# Designing an antibody against a charged, strand-rich protein surface

The target is a DUF5615 domain-containing protein from *Paenibacillus selenitireducens*. The site studied here poses a mixed chemical problem. Greasy residues such as I34, V36, L39 and W50 want dry, well-fitted neighbors, while R8, K33, R43, D23 and E55 carry charges that want partners. Much of the site is strand, whose backbone can also hydrogen-bond. A binder has to satisfy all of this at once.

Target sequence: MSWDKELRIAIAKRQHVKVITMDRKITMGIPEKIGVHGLVTIRSPYEVTWVPMSEIKHVSRVIEMKRASE

The binder is an antibody Fv, with a heavy-chain domain (VH) and a light-chain domain (VL). Residues are numbered sequentially along each chain.

Starting design: VH: QVQLKQSGPGLVQPSQSLSITCTVSGFSLTRSIVHWVRQSPGKGLEWLGLILPGGKTIYSPAFISRLSISEDNSKSQVFFKMNSLQADDTAIYFCARALDQDNPPYFGYWGQGTSVTVSS VL: DIVMTQSQKFMSTTVGDRVSITCKASQNVGNELAWYQQKPGQSPKLLIYSASNRYTGVPDRFTGSGSGTDFTLTISNMQSEDLADYFCQQSSANTPGTFGGGTKLEIK

Here is the predicted structure of the unmutated complex.
Amino acid sequence: MSWDKELRIAIAKRQHVKVITMDRKITMGIPEKIGVHGLVTIRSPYEVTWVPMSEIKHVSRVIEMKRASE
Amino acid sequence: QVQLKQSGPGLVQPSQSLSITCTVSGFSLTRSIVHWVRQSPGKGLEWLGLILPGGKTIYSPAFISRLSISEDNSKSQVFFKMNSLQADDTAIYFCARALDQDNPPYFGYWGQGTSVTVSS
Amino acid sequence: DIVMTQSQKFMSTTVGDRVSITCKASQNVGNELAWYQQKPGQSPKLLIYSASNRYTGVPDRFTGSGSGTDFTLTISNMQSEDLADYFCQQSSANTPGTFGGGTKLEIK
């Protein structure tokens, strides 16, 4: 299953994503670029993660919710 | 002080395996991608593959059947192995890191190279 | 794959000259292009990234220009230490990065 469309939307709108890979790991952050070798760059406040597109099981865009605990 | 230091040149017999160790300093393998590139007289510079933080790999389609890249984070080492070498695999093999961990990689840091000759 | 062509394998020059090295991509690569310098027995050294940005420590006599398919590395006021091989590399998304065949600068 290709997740190009969801990731391109999230890149364009600077939206957070939840990415689940085939090994069931979860990566959360703002995707910045679908780069060479099929790597998508996902940035969080403290780290950058590179996720191969071929390893992605699922992508959901996380729409920013009103901050309940503010 | 980002450095990549490579092990051992080699004279390799046809059909044998090549093994190279890239020892890194000044950065962490837990936060950086390491790439492998070779340079041969006939084909110039060719990208071979990469290893991500966490140990997952991506290989060039031309080499995927005989290339294996792995790491030992506790030793700051990346291991390159290529099987079934032939004469046209004679090249200088490099490990490299991108300039700012960017994607796309602009290779700002290179190992010194490992010269490999496959005898005919 | 995107083929990177450096049409001149050798270029003759003299100290003080302006030299332009060209690189042509078989498809549009935007500005996703790097230039490297390599001297005999040494690893490549990054000169230019993103078509026109000089890497740290690169003298300002090195200028990268172009976009799309046609790129140029210009060396103004050529110095003897600039005698080397020069390679371009594209890093366009979703393709393997590929290198030009190189251009060797030589003394006339």

Every structure and outcome below is computed, not measured: a structure prediction model scored the interface of each variant. Each variant was built on the running best, which at first is the starting design. The model could not place that design on the target with any confidence, so its residues have no dependable contacts to describe.

## VL T95L

T95 sits in CDR-L3, the light chain's third binding loop. This substitution trades a small polar side chain for a larger, greasy one. With no trustworthy pose, T95 has no known role at the interface.

The variant underperformed in silico, and the starting design stayed the running best. L95 had no reliable contacts either, so the structures give no reason.

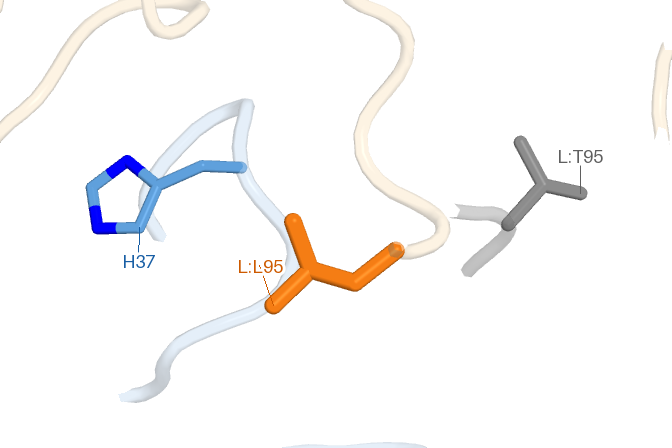
VL T95L near target residue H37, with the old side chain in gray, the new one in orange and the target in blue, and the old binder laid onto the new pose. In every panel, a dashed line is a polar contact in that particular model; the text goes by what most predictions agree on, which may be fewer bonds.

## VL P96Y

One position along CDR-L3, P96Y replaced a compact, rigid proline with a large aromatic residue that also carries a hydroxyl. What P96 touched was again unknown.

Predicted affinity was lower, and the substitution was not kept. The pose remained too uncertain to say what Y96 did.

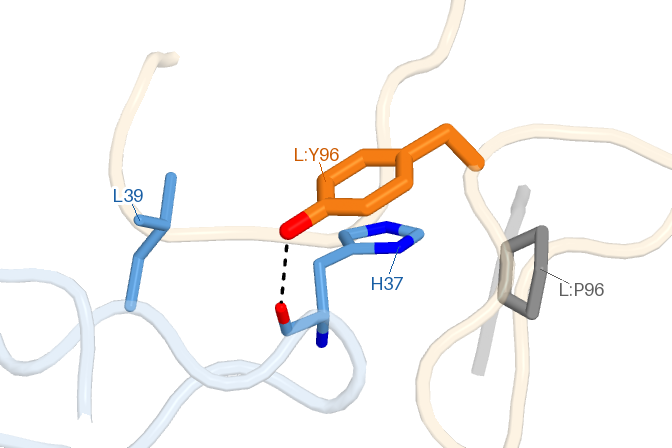
VL P96Y, with target residues H37 and L39.

## VH I58L

I58 lies in CDR-H2 of the heavy chain. Leucine has the same size and greasiness as isoleucine, but branches at a different point. No dependable contact was known for I58.

The model saw essentially no difference between the two, and the running best was unchanged. Such a mild swap might be expected to matter little, though without a reliable pose that is only a guess.

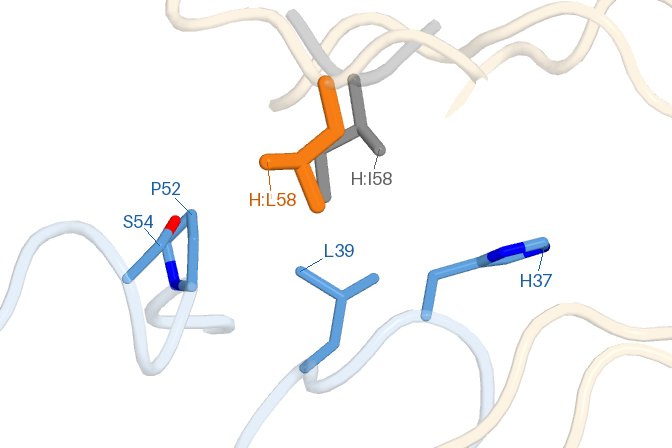
VH I58L, with target residues H37, L39, P52 and S54.

## VH P105L

P105 is in CDR-H3, the heavy chain's third loop. Leucine here is greasy like proline but more flexible. The old residue's contacts were, once more, undefined.

This variant was less likely to bind, by the model, and P105 stayed. Leucine did not bring a confident pose, so the cause is open.

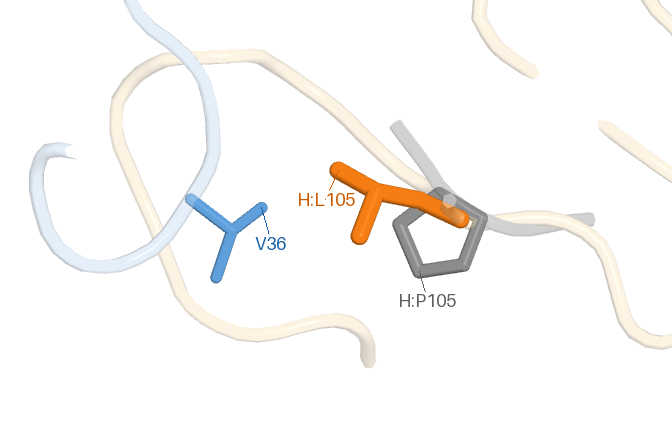
VH P105L, with target residue V36.

## VH P105G with VL A93E

Two substitutions were made together. In CDR-H3, P105G removed the side chain altogether; in CDR-L3, A93E turned a small neutral residue into a negatively charged one. Neither old residue had a known contact.

The pair was predicted to improve binding by a large margin and became the running best. There was now a pose to read: VL E93 formed a salt bridge with target R8 and lay against G35, while VH G105 made only slight contact with V36. Opposite charges meeting at R8 probably helped, but this variant cannot divide the credit between the two changes.

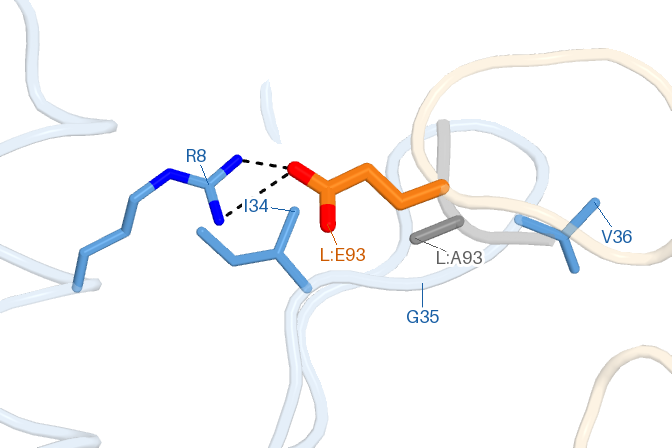
VH P105G with VL A93E, in a close-up on VL E93 and target residues R8, I34, G35 and V36.

## VH G105V

With a pose in hand, G105 was revisited. The glycine made only a light contact with V36, and valine would offer it a greasy side chain.

Predicted affinity was far lower, so G105 stayed. Valine did gain fuller contact with V36, which makes the result instructive: more contact did not mean a better interface. Perhaps the loop has little room for a side chain here, though the contacts do not show it.

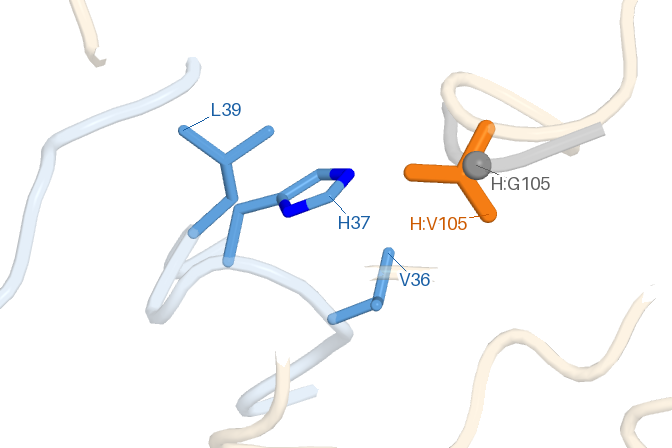
VH G105V, with target residues V36, H37 and L39.

## VL E32R

E32 of the light chain, in CDR-L1, formed a salt bridge with target K33. E32R reverses its charge.

The variant fared far worse in silico and was dropped. R32 hydrogen-bonded to the backbone of I34, and the backbone of VH D102 picked up a hydrogen bond to K33, but the salt bridge was gone and VL E93 no longer lay against G35. A positive side chain near a lysine is likely a poor match.

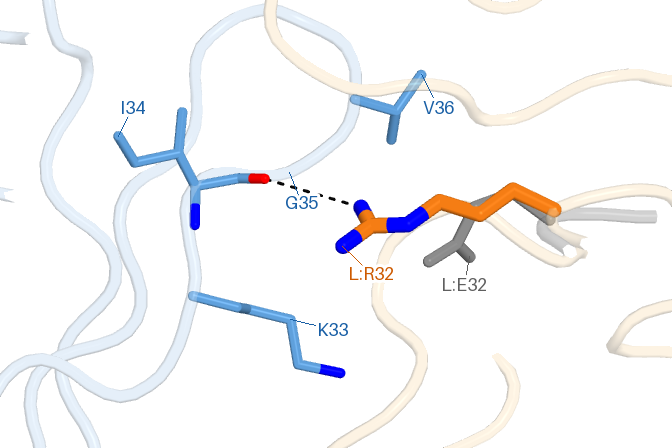
VL E32R, with target residues K33, I34, G35 and V36.

## VL S91Y with VL E93V

Both changes fall in CDR-L3. S91 rested against V36, and E93 held its salt bridge with R8 while touching G35. The variant put a bulky aromatic at the first position and an uncharged, greasy residue at the second.

Together they were predicted to impair binding, and neither was carried forward. Y91 still met V36, and V93 moved onto I34, but R8 lost its charged partner, and VH I58 lost its contact with H37. The missing salt bridge is a plausible cause; the share due to Y91 is unknown.

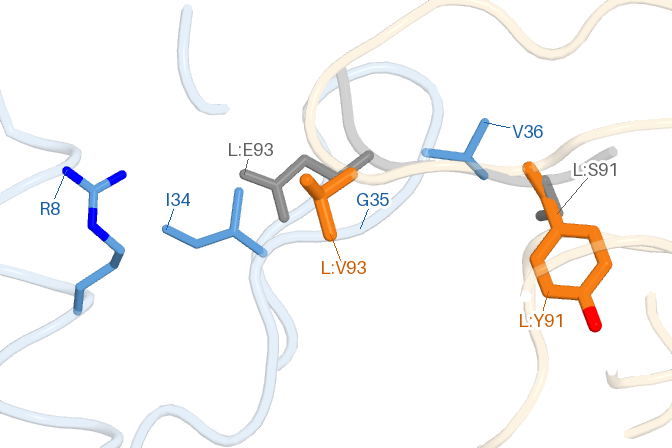
VL S91Y with VL E93V, with target residues R8, I34, G35 and V36.

## VL S92A

S92, also in CDR-L3, only grazed G35 and V36. Alanine removes its hydroxyl and changes little else.

Predicted affinity was about the same, and S92 was retained. A92 made the same faint contacts, which fits a side chain that contributes little.

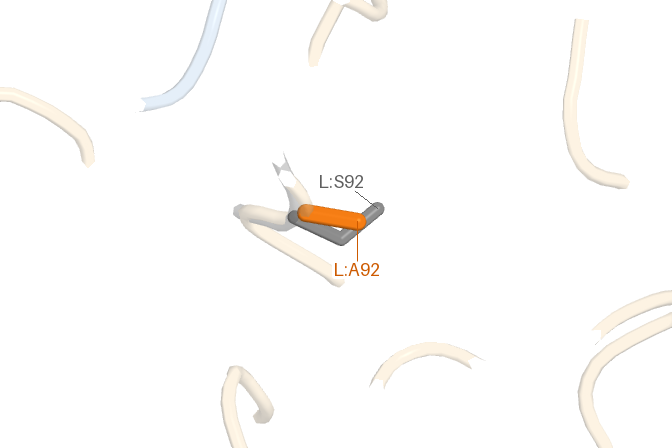
VL S92A, where no target residue is close enough to be drawn.

## VL E32P with VL E93A

This variant removed two negative charges at once: E32, paired with K33, and E93, paired with R8 and touching G35.

It underperformed the running best, which therefore kept both glutamates. P32 had no steady contact and A93 kept only G35, although the backbone of VH D102 gained a hydrogen bond to K33. Losing two salt bridges probably hurt, but the cost of each cannot be separated.

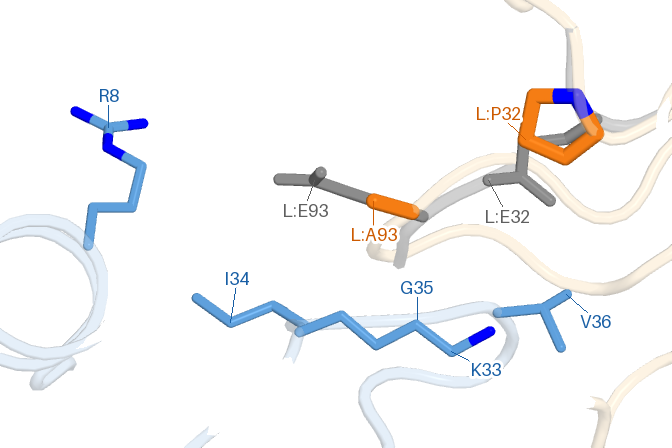
VL E32P with VL E93A, with target residues R8, K33, I34, G35 and V36.

## VL S91A

S91 was then changed alone. It lay against V36, and alanine keeps it small while removing the polar hydroxyl.

By the model, this variant was more likely to bind, and it became the running best. A91 kept the V36 contact. VH L50 and P104 now also reached L39, while VL E93 let go of G35. A small nonpolar residue plausibly suits a valine neighbor better than serine does.

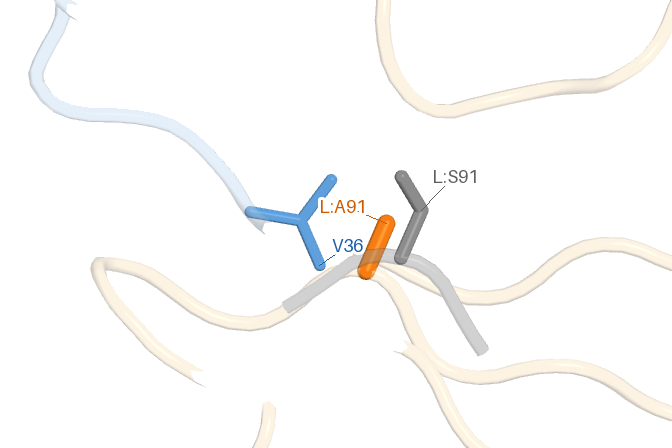
VL S91A, with target residue V36.

## VH I33T

I33, in CDR-H1, pressed against target W50. Threonine is similar in shape but more polar.

Predicted affinity dropped sharply, and I33 stayed. T33 held no steady contact with the target. L50 and P104 of the heavy chain lost L39, and the backbone of VL G97 lost its hydrogen bond to H37; a new backbone hydrogen bond from VH Q101 to W50 did not make up for this. The likely reason is the lost greasy contact with the tryptophan.

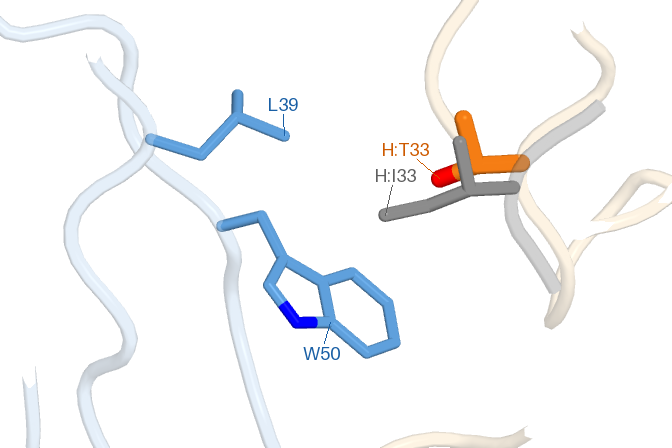
VH I33T, with target residues L39 and W50.

## VL P96Q

Position 96 came up again, now with a confident pose. P96 made slight contact with V36 and H37, and glutamine is longer, flexible and polar.

The variant outperformed the running best in silico and replaced it. Q96 itself made the same light contacts. Elsewhere, the backbone of VH Q101 gained a hydrogen bond to W50, while VH L50 and P104 lost L39 and the backbone of VL G97 lost H37. That balance does not explain the gain.

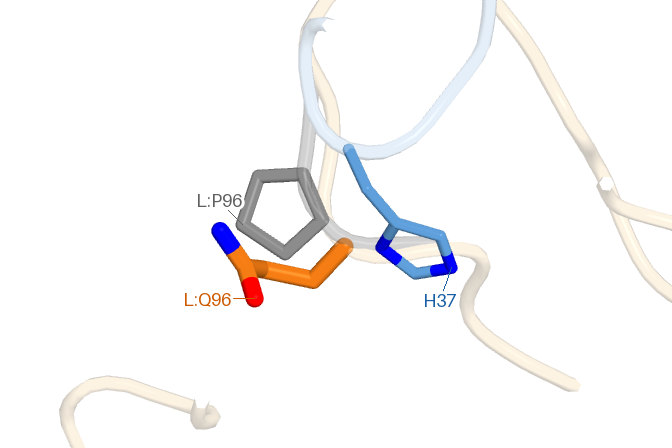
VL P96Q, with target residue H37.

## VH L50T with VL N94K

L50, in CDR-H2, rested on H37. N94, in CDR-L3, touched G38 and shared a backbone-to-backbone hydrogen bond with G35. The variant introduced a smaller, polar residue at the first position and a long, positive one at the second.

It was predicted to bind much less well, and both original residues stayed. T50 only skimmed H37, K94 had no steady contact, and VH K56 lost its salt bridge with D23. Both sites lost contact, so the blame cannot be assigned to either.

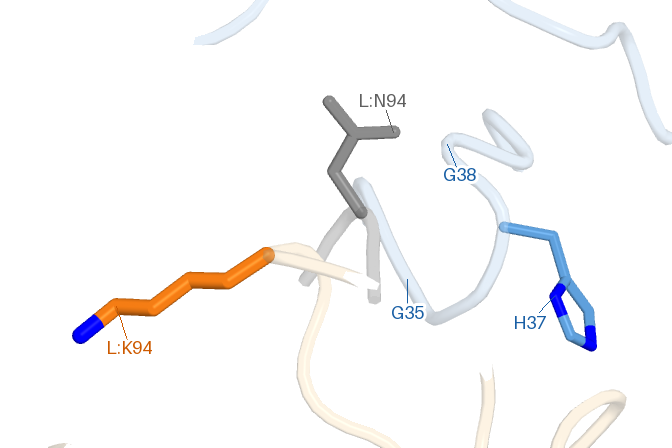
VH L50T with VL N94K, in a close-up on VL K94 and target residues G35, H37 and G38.

## VL E32V

E32, still paired with K33, was replaced on its own by a neutral, greasy valine.

Predicted affinity fell, and E32 was kept. V32 found no steady contact. The backbone of VH D102 gained a hydrogen bond to K33, but that of Q101 lost the one to W50. Valine cannot pair with a lysine's charge, which probably accounts for at least part of the loss.

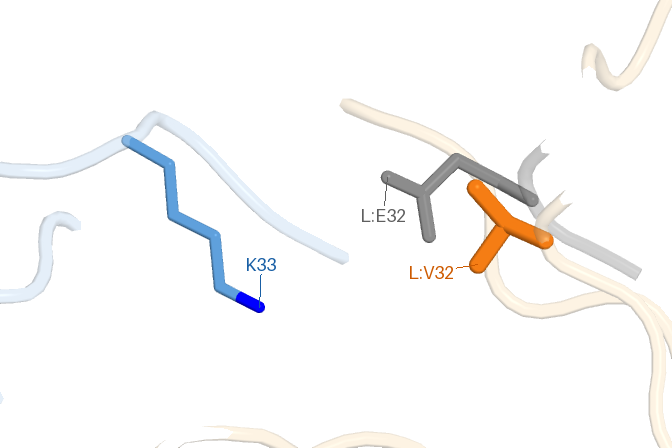
VL E32V, with target residue K33.

## The overall best

The best design is the P96Q variant, which carries VH P105G and VL S91A, A93E and P96Q. Its predicted binding is far better than the starting design's, and its modelled pose is confident.

Final design: VH: QVQLKQSGPGLVQPSQSLSITCTVSGFSLTRSIVHWVRQSPGKGLEWLGLILPGGKTIYSPAFISRLSISEDNSKSQVFFKMNSLQADDTAIYFCARALDQDNPGYFGYWGQGTSVTVSS VL: DIVMTQSQKFMSTTVGDRVSITCKASQNVGNELAWYQQKPGQSPKLLIYSASNRYTGVPDRFTGSGSGTDFTLTISNMQSEDLADYFCQQASENTQGTFGGGTKLEIK

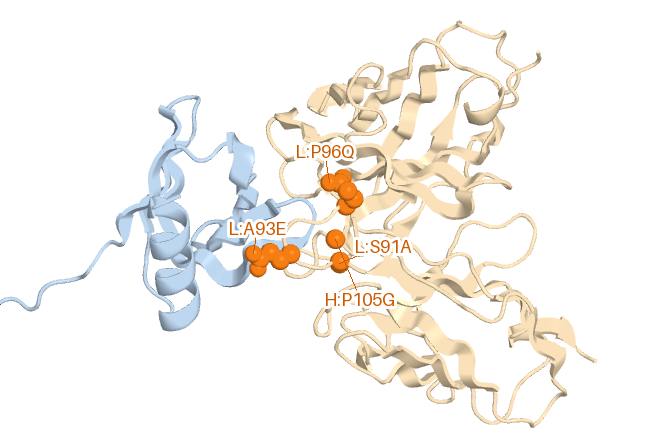
The whole final complex, with the target in pale blue, the binder in pale orange and the side chains that differ from the start as orange spheres.

## What this target wants from a binder

The predictions favor negative charge from the light chain. At VL 32, glutamate pairs with K33, and arginine and valine each did worse alone. At VL 93, glutamate pairs with R8; both replacements tried there did worse, but always alongside another change.

They also favor a greasy heavy-chain surface. I33 covers W50, and threonine was a poor substitute. L50 on H37 probably matters too, though it was tested only together with VL N94K. L52 and I58 lie against L39 and P52, and K56 pairs with D23 and E55.

Where the CDR-H3 and CDR-L3 loops meet the strand, small is the safer choice. Glycine at VH 105 was strongly preferred to valine, and alanine at VL 91 to serine. At VL 96, glutamine improved on proline for reasons the contacts do not reveal. The backbones of VL N94 and T95 hydrogen-bond to G35 and H37, so changes there deserve caution.

What to avoid, then, is positive charge beside K33, polar replacements facing W50, and added bulk at VH 105, even when it appears to gain contact.